# Substitution trials in a minibinder designed against a polyketide cyclase

The target was a polyketide cyclase from an unclassified Pseudonocardia.

Target sequence: MRTPTASATTTVAASPETVYHLVSDLPRMGEWSPENTGGRWVGTPTGPVVGARFAGTNRRGLRRWPTTTVVTDATPGRRFAFETRLGPVTAAEWIYEITPTGTGCEVTESWVDLRRAPVVAIGRVVTGVRDRAAFTRDMLTTTLEKLKATAERED

Starting binder sequence: MLSKEEQRELLKEALRAIRAAKAAGGAQLGDVALKFFGEFEERASEENVDVFAKILEAKVDLDFSEEEIEEAAEKIN

Predicted complex (target, then binder):
Amino acid sequence: MRTPTASATTTVAASPETVYHLVSDLPRMGEWSPENTGGRWVGTPTGPVVGARFAGTNRRGLRRWPTTTVVTDATPGRRFAFETRLGPVTAAEWIYEITPTGTGCEVTESWVDLRRAPVVAIGRVVTGVRDRAAFTRDMLTTTLEKLKATAERED
Amino acid sequence: MLSKEEQRELLKEALRAIRAAKAAGGAQLGDVALKFFGEFEERASEENVDVFAKILEAKVDLDFSEEEIEEAAEKIN
């Protein structure tokens, strides 16, 4: 629904189901994310369904911080999306879209910047990243290439 | 909502804690900053949440002197 602030697309020689199981397995996100190191599902439900909550752990250099994630779309083999909070306030939406191809799938990772000014300022203190949008744009392709490599290995 | 004076005191407490966390190497800086951001969001006016944010934006090294902390508190409405 929302227009992404940044997005990137890659082709993956793996089934849509393989990619979906990876992107929806948030505890494994640290294998391709530049900052997230994993985390755990909190409360119920305890898996990747709409409304599920995930407590993320993150690191950048000496900086560490928690995030809270709520799953907003869980359409197997097609789409997985979640909102991420920094403290009490929603900061972003992340969207993975998967489109079957003849030899695998096309995967688009999108980021929607939802930050208001106070969240921007706090985020700079917390993460040490002065320009979150530029950082995110720079890292989308790298993240997708890591996801691609993992998916092609595990398919 | 906290009184104006209580919000001033919350601001000073936040800046001292953030300064201390940064000086200690920064491992707990995120937790400390998020704790106080949450307290401001819950207990302070929207205007003063903006004041808190602007103060943090203005001092990148977070190494507030006591004089700077007192000056910042004067900006609370």
């Amino acid at each position: 629904m929302r227009t992404p602030t940044a997005s990137a697309t890659t082709t993956v020689a793996a089934s849509p189901e393989t990619v979906y199981h990876l992107v929806s397995d948030l505890p494994r996100m640290g294998e391709w994310s530049p900052e997230n190191t994993g985390g755990r599902w909190v409360g119920t439900p305890t898996g990747p369904v709409v409304g599920a909550r995930f407590a993320g752990t993150n690191r950048r250099g000496l900086r560490r911080w928690p995030t809270t994630t709520v799953v907003t779309d869980a359409t197997p083999g097609r789409r997985f999306a979640f909102e991420t909070r920094l403290g009490p306030v929603t900061a972003a939406e992340w969207i993975y879209e998967i489109t079957p191809t003849g030899t695998g799938c096309e995967v688009t990772e999108s980021w929607v910047d939802l930050r208001r000014a106070p969240v921007v300022a706090i985020g700079r203190v917390v993460t040490g990243v002065r320009d979150r949008a530029a950082f995110t744009r720079d890292m989308l392709t790298t993240t997708l290439e890591k996801l691609k490599a993992t998916a092609e290995r595990e398919d | 909502m906290l009184s104006k004076e209580e919000q001033r005191e919350l601001l000073k407490e936040a800046l001292r804690a953030i300064r201390a966390a940064k000086a200690a190497g920064g491992a707990q800086l995120g937790d400390v900053a998020l704790k106080f951001f949450g307290e401001f969001e819950e207990r302070a006016s929207e205007e003063n949440v903006d004041v808190f944010a602007k103060i943090l934006e203005a001092k990148v090294d977070l190494d507030f002197s006591e004089e700077e902390i007192e000056e910042a508190a004067e900006k609370i409405n």

All structures and effects on binding described here were computed, and none was measured in an experiment.

## Trial 1: F36Y

The F36Y mutant was expected to bind the target about as well as the starting design, which remained the running best. Neither Phe36 nor Tyr36, in helix 2 of the binder, made a lasting contact with the target, so the added hydroxyl presumably had no partner there.

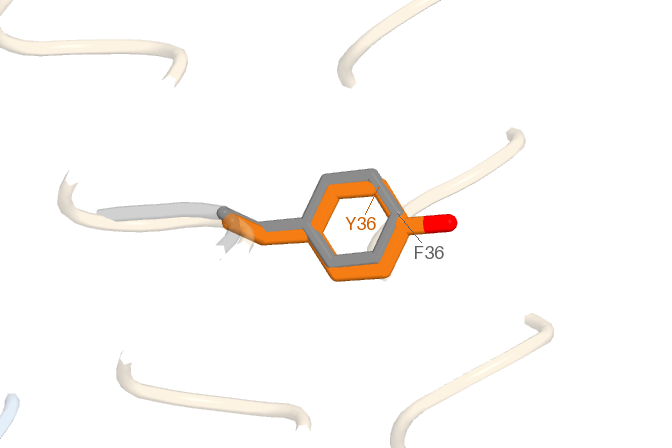
The F36Y site, with the old side chain in gray and the new one in orange; target residues, blue in close-ups, are too distant to appear here. Here and below, any dashes link polar atoms that lie close in one sampled model; some don't hold up in repeat predictions, and the text doesn't count them.

## Trial 2: D63R

Relative to the running best, the D63R mutant was predicted to bind better, and the substitution was carried forward. This binder loop position did not engage the target as either aspartate or arginine. Elsewhere, binder Ala53 gained contact with target Ile122, and binder Val60 replaced binder Leu29 and Leu56 against target Val125. The charge reversal may have acted indirectly, but the contacts did not show how.

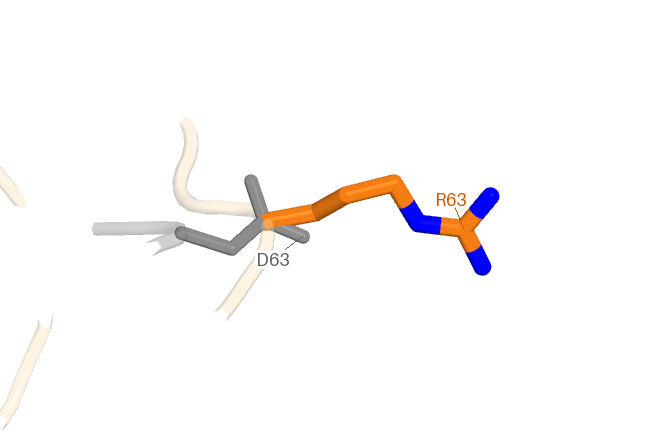
The D63R site, with no target residue near enough to be shown.

## Trial 3: E57A

Predicted binding after E57A was weaker, and the substitution was discarded. Glu57, in binder helix 3, had rested against target Ala121 and Arg124 and formed a salt bridge with the arginine. Ala57 reached only Ala121. Loss of the charge pair, which a methyl group cannot supply, was the likely cause.

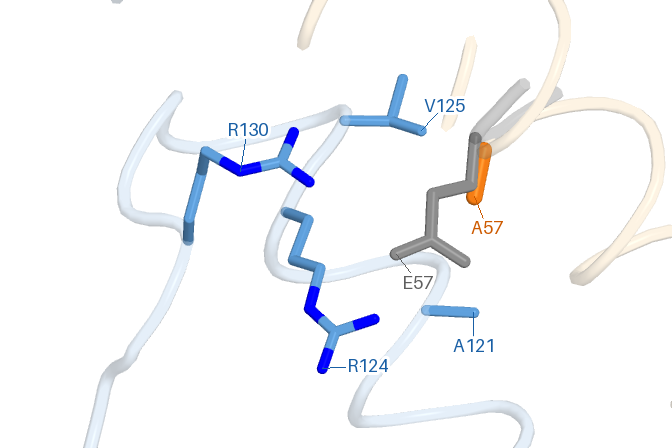
E57A with target Ala121, Arg124, Val125 and Arg130.

## Trial 4: Q28N

In our computational screen, Q28N was predicted to leave binding essentially unchanged, and it was not retained. Neither the longer nor the shorter amide at this helix 2 position engaged the target consistently. Binder Leu34 picked up a contact with target Gly87, without evident benefit.

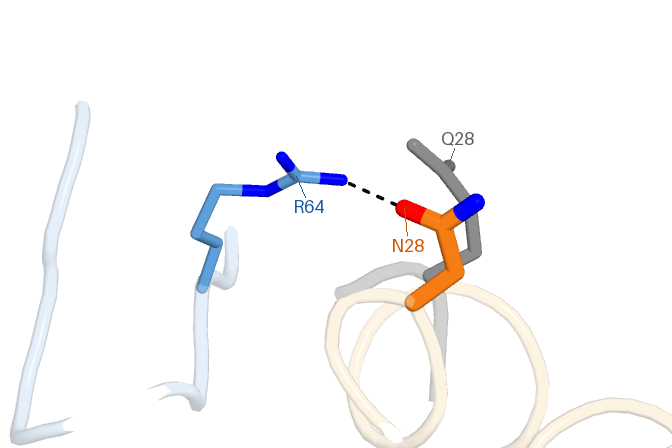
Q28N with target Arg64.

## Trial 5: A33I

In this binder, A33I boosted predicted binding and joined D63R in the running best. Ala33, in helix 2, had only grazed target Val125 and Val126, whereas Ile33 packed against both and against target Ile122. The larger, branched side chain probably filled space over this nonpolar face of a target helix. Contacts also appeared between binder Asp31 and target Pro66, and between binder Glu57 and target Val125.

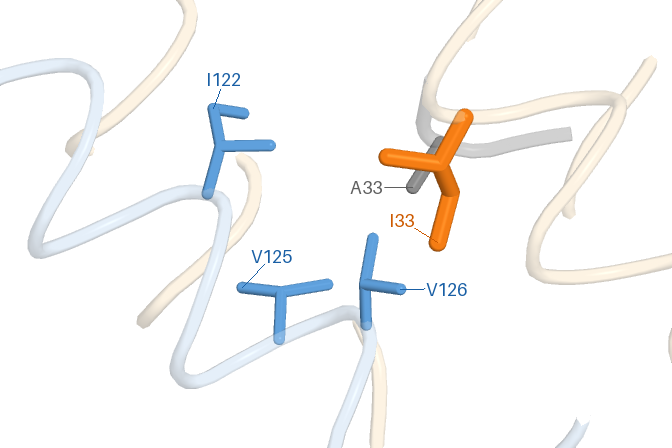
A33I with target Ile122, Val125 and Val126.

## Trial 6: I76L

I76L left the modelled hold of the binder on the target much as it was, and Ile76 was kept. The position lay in a loop at the binder's C-terminal end, where neither isomer made persistent contact with the target.

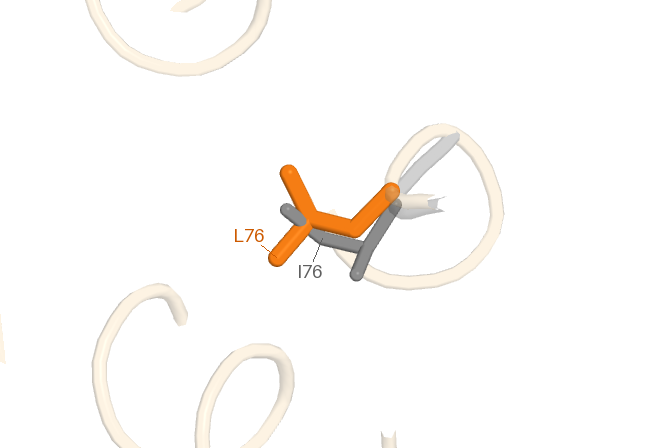
The I76L site, with no target residue close enough to appear.

## Trial 7: D50E

The D50E mutant was expected to bind the target more avidly than the running best, and took its place. Asp50, in binder helix 3, had scarcely reached target Pro118, but Glu50 lay against it. With the charge unchanged, the extra methylene plausibly helped by extending the side chain to the proline ring. The gain came even though binder Glu57 and Val60 lost contact with target Val125.

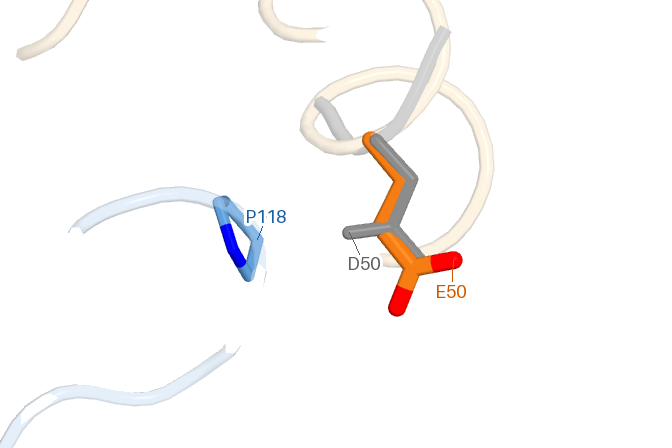
D50E with target Pro118.

## Trial 8: I33Y

Relative to the running best, the I33Y mutant was predicted to bind worse, and it was set aside. Binder Ile33 had contacted target Ile122 and Val126; Tyr33 kept Val126 but exchanged Ile122 for Val125. Binder Asp31 also left target Pro66, while binder Glu57 and Val60 returned to Val125. A long, flat ring with a polar tip apparently fitted this aliphatic patch less well than a compact, branched side chain.

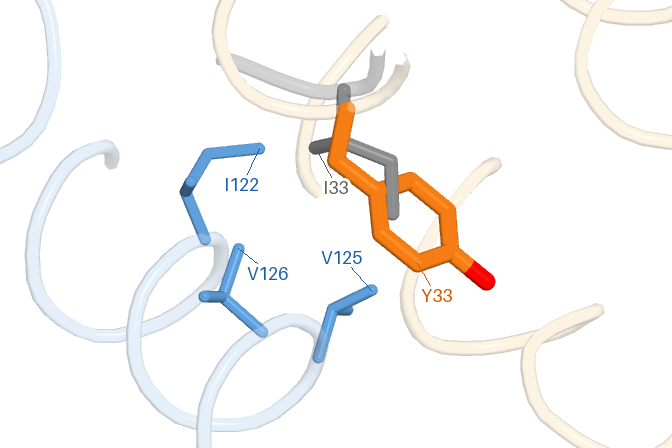
I33Y with target Ile122, Val125 and Val126.

## Trial 9: L34F

Computed binding after L34F was weaker, so Leu34 stayed in binder helix 2. The phenylalanine preserved the leucine's contacts with target Pro66, Leu86 and Val126 and added Trp65 and Ile122, but binder Phe37 lost target Val89. The bulkier residue may have disturbed its neighbour's packing, so that touching more of the target brought no advantage.

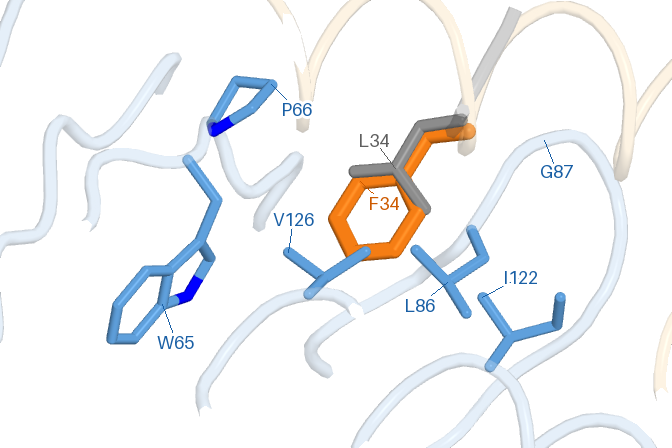
L34F with target Trp65, Pro66, Leu86, Gly87, Ile122 and Val126.

## Trial 10: G38N

G38N was predicted in our screen to weaken binding and was not adopted. Gly38, in binder helix 2, had only brushed target Pro88, whereas Asn38 sat against it. The added contact did not itself explain the decline, although holding a polar amide against a nonpolar ring may have carried a desolvation cost.

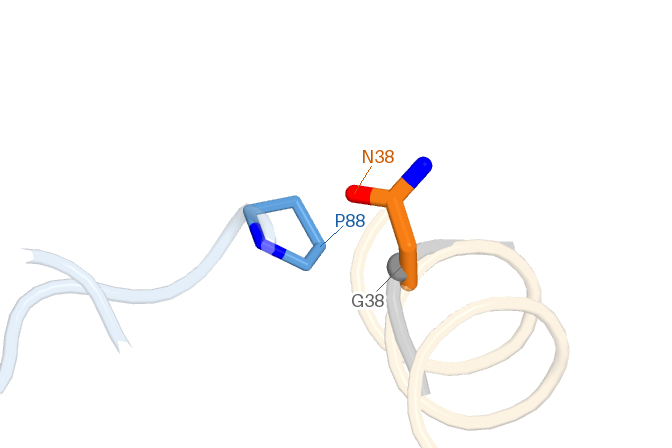
G38N with target Pro88.

## Trial 11: E57Y

In this binder, E57Y sharply reduced predicted binding and was rejected. Binder Glu57 had contacted target Ala121 and paired with target Arg124. The mutant could not be placed reliably on the target, so its contacts were unknown. Removal of the negative charge probably contributed, and the milder effect of alanine suggested an additional penalty for the bulky ring.

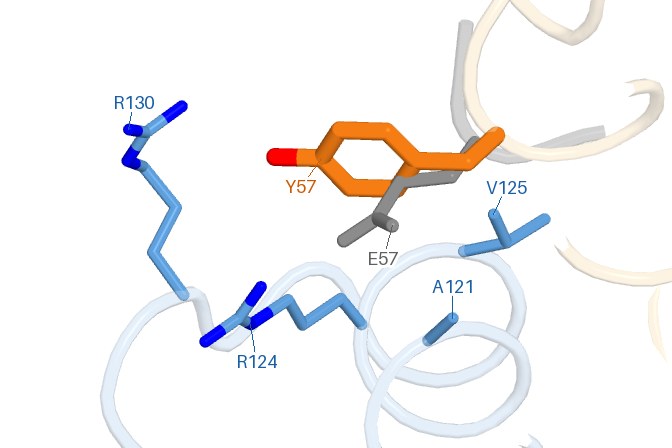
E57Y with target Ala121, Arg124, Val125 and Arg130.

## Trial 12: L56E

L56E left the binder's predicted hold on the target far looser than that of the running best, and it was dropped. Leu56, in binder helix 3, had made only marginal contact with target Ile122 and Val125, and the mutant gave no dependable bound arrangement. A carboxylate may have been poorly tolerated beside this hydrophobic surface, or may have disrupted packing between the binder's own helices.

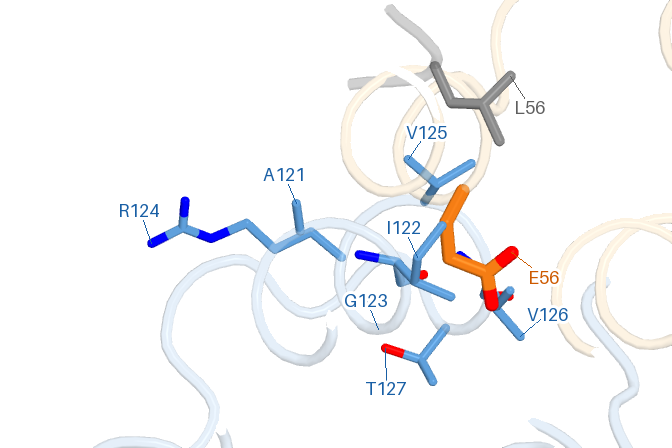
The L56E variant overlaid on the earlier design's pose, with target Ala121, Ile122, Gly123, Arg124, Val125, Val126 and Thr127.

## Trial 13: E57F

The E57F mutant was expected to bind the target far less avidly than the running best and was not kept. As with tyrosine, its position on the target was uncertain. Because phenylalanine lacks the hydroxyl, the shared outcome pointed to aromatic bulk, together with loss of the salt bridge from binder Glu57 to target Arg124.

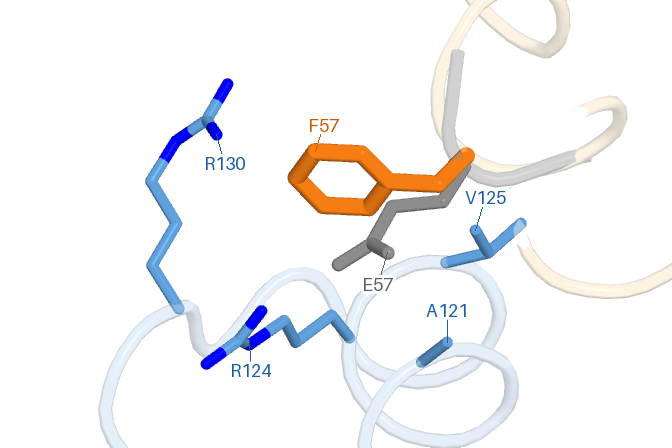
E57F with target Ala121, Arg124, Val125 and Arg130.

## Trial 14: E41Y

Relative to the running best, the E41Y mutant was predicted to bind about the same, and Glu41 was retained. This helix 2 glutamate had contacted target Val89 and formed a salt bridge with target Arg116. Tyr41 instead lay against target Pro88 and Val89, while binder Phe37 lost target Pro118. The new ring packing may have roughly offset the lost interactions.

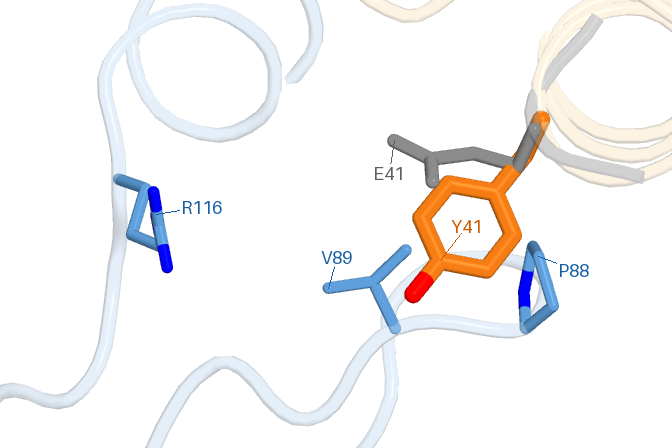
E41Y with target Pro88, Val89 and Arg116.

## Trial 15: F37L

Predicted binding after F37L was much weaker, and the substitution was discarded. Phe37, in binder helix 2, had spanned target Val89, Pro118, Val119 and Ile122, whereas Leu37 reached only Val89 and Ile122. Binder Ile33 also lost Ile122. New contacts from binder Leu56 to Ile122, and from binder Glu57 and Val60 to target Val125, did not compensate. Leucine was probably too small to bridge the target's strand and helix as fully as the ring had.

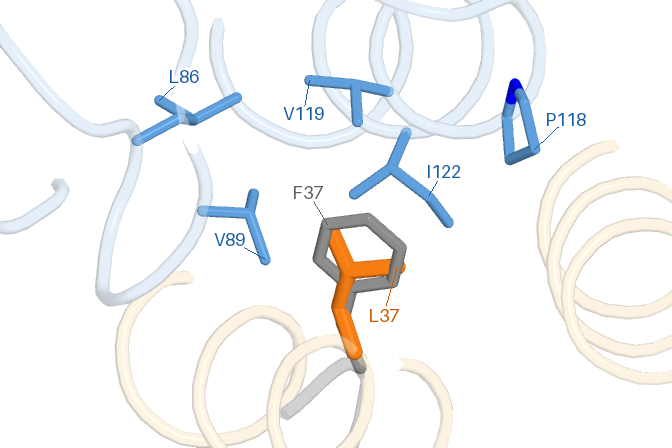
F37L with target Leu86, Val89, Pro118, Val119 and Ile122.

## Trial 16: F37Y

In our screen, F37Y was predicted to weaken binding, so binder Phe37 stayed. Tyr37 kept target Val89, Val119 and Ile122 but traded Pro118 for Pro88. Binder Glu50 and Ala53 also lost Pro118 and binder Ile33 lost Ile122, although binder Glu57 and Val60 gained target Val125. The ring seemed to preserve more of the fit than leucine had, but accommodating its hydroxyl may have shifted the binder away from Pro118.

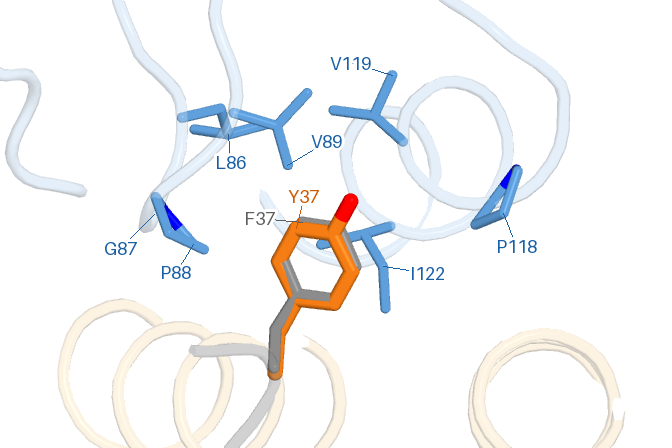
F37Y with target Leu86, Gly87, Pro88, Val89, Pro118, Val119 and Ile122.

## Trial 17: L62Q

In this binder, L62Q reduced computed binding and was not carried forward. Leu62, in a binder loop, had rested on target Val125, whereas the polar Gln62 found no stable partner. Binder Glu50 also lost target Pro118. These losses apparently outweighed a new salt bridge between binder Asp61 and target Arg63, and renewed contacts of binder Glu57 and Val60 with Val125.

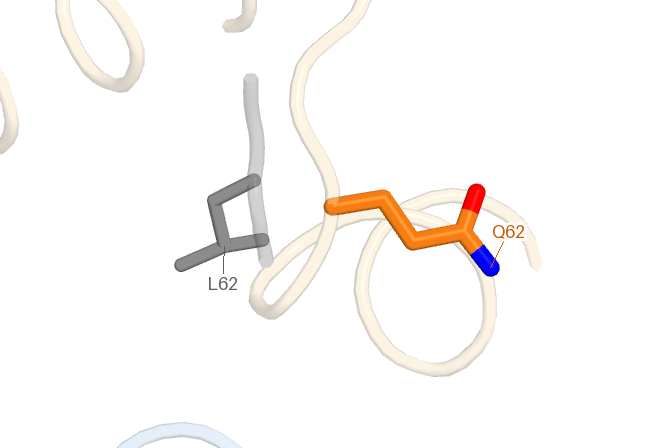
The L62Q site, with the old binder overlaid on the new pose and no target residue near enough to be drawn.

## Trial 18: I33V

I33V left the binder's modelled hold on the target about as it was, and the running best was unchanged. Binder Val33 contacted target Ile122 and Val126 just as Ile33 had, suggesting that the smaller β-branched side chain sufficed for this patch.

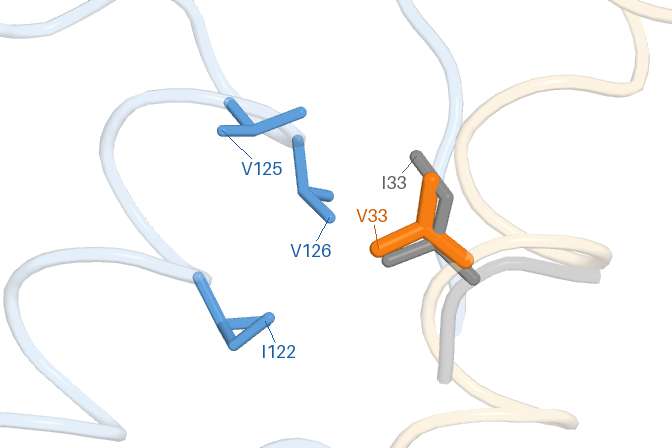
I33V with target Ile122, Val125 and Val126.

## The final design and what the target favored

The best design overall carried D63R, A33I and D50E. It was predicted to bind far better than the starting design, and its interface was modelled with confidence.

Final binder sequence: MLSKEEQRELLKEALRAIRAAKAAGGAQLGDVILKFFGEFEERASEENVEVFAKILEAKVDLRFSEEEIEEAAEKIN

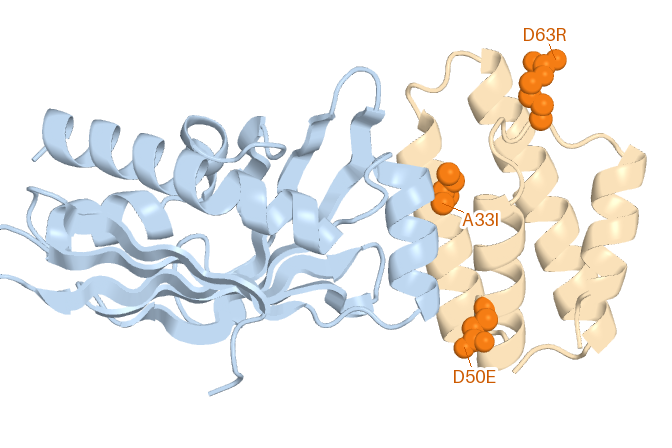
The whole final complex, with the target in pale blue, the binder in pale orange and the side chains changed by A33I, D50E and D63R as orange spheres.

The predictions favored closely fitted nonpolar side chains over the target helix from Pro118 to Val126 and the nearby Pro66, Leu86 and Val89. In binder helix 2, this meant phenylalanine at position 37, leucine at 34, and isoleucine or valine at 33. Binder Val49, Phe52 and Ala53 covered target Pro118 and Ile122 from helix 3, although they were never varied, and binder Leu62 met target Val125.

Among the binder's charged residues, the predictions favored glutamate at 57 to pair with target Arg124, glutamate at 50 to reach target Pro118, and arginine at 63 for reasons that remained unclear. The salt bridge from binder Glu41 appeared replaceable by tyrosine packing.

The predictions disfavored the aromatic rings tried at binder positions 33, 34 and 57, alanine at 57, a smaller or hydroxylated residue at 37, asparagine in place of Gly38, and charged or polar replacements for Leu56 and Leu62. Preserving the central hydrophobic fit and the salt bridge to target Arg124 appeared to matter more than simply adding contacts.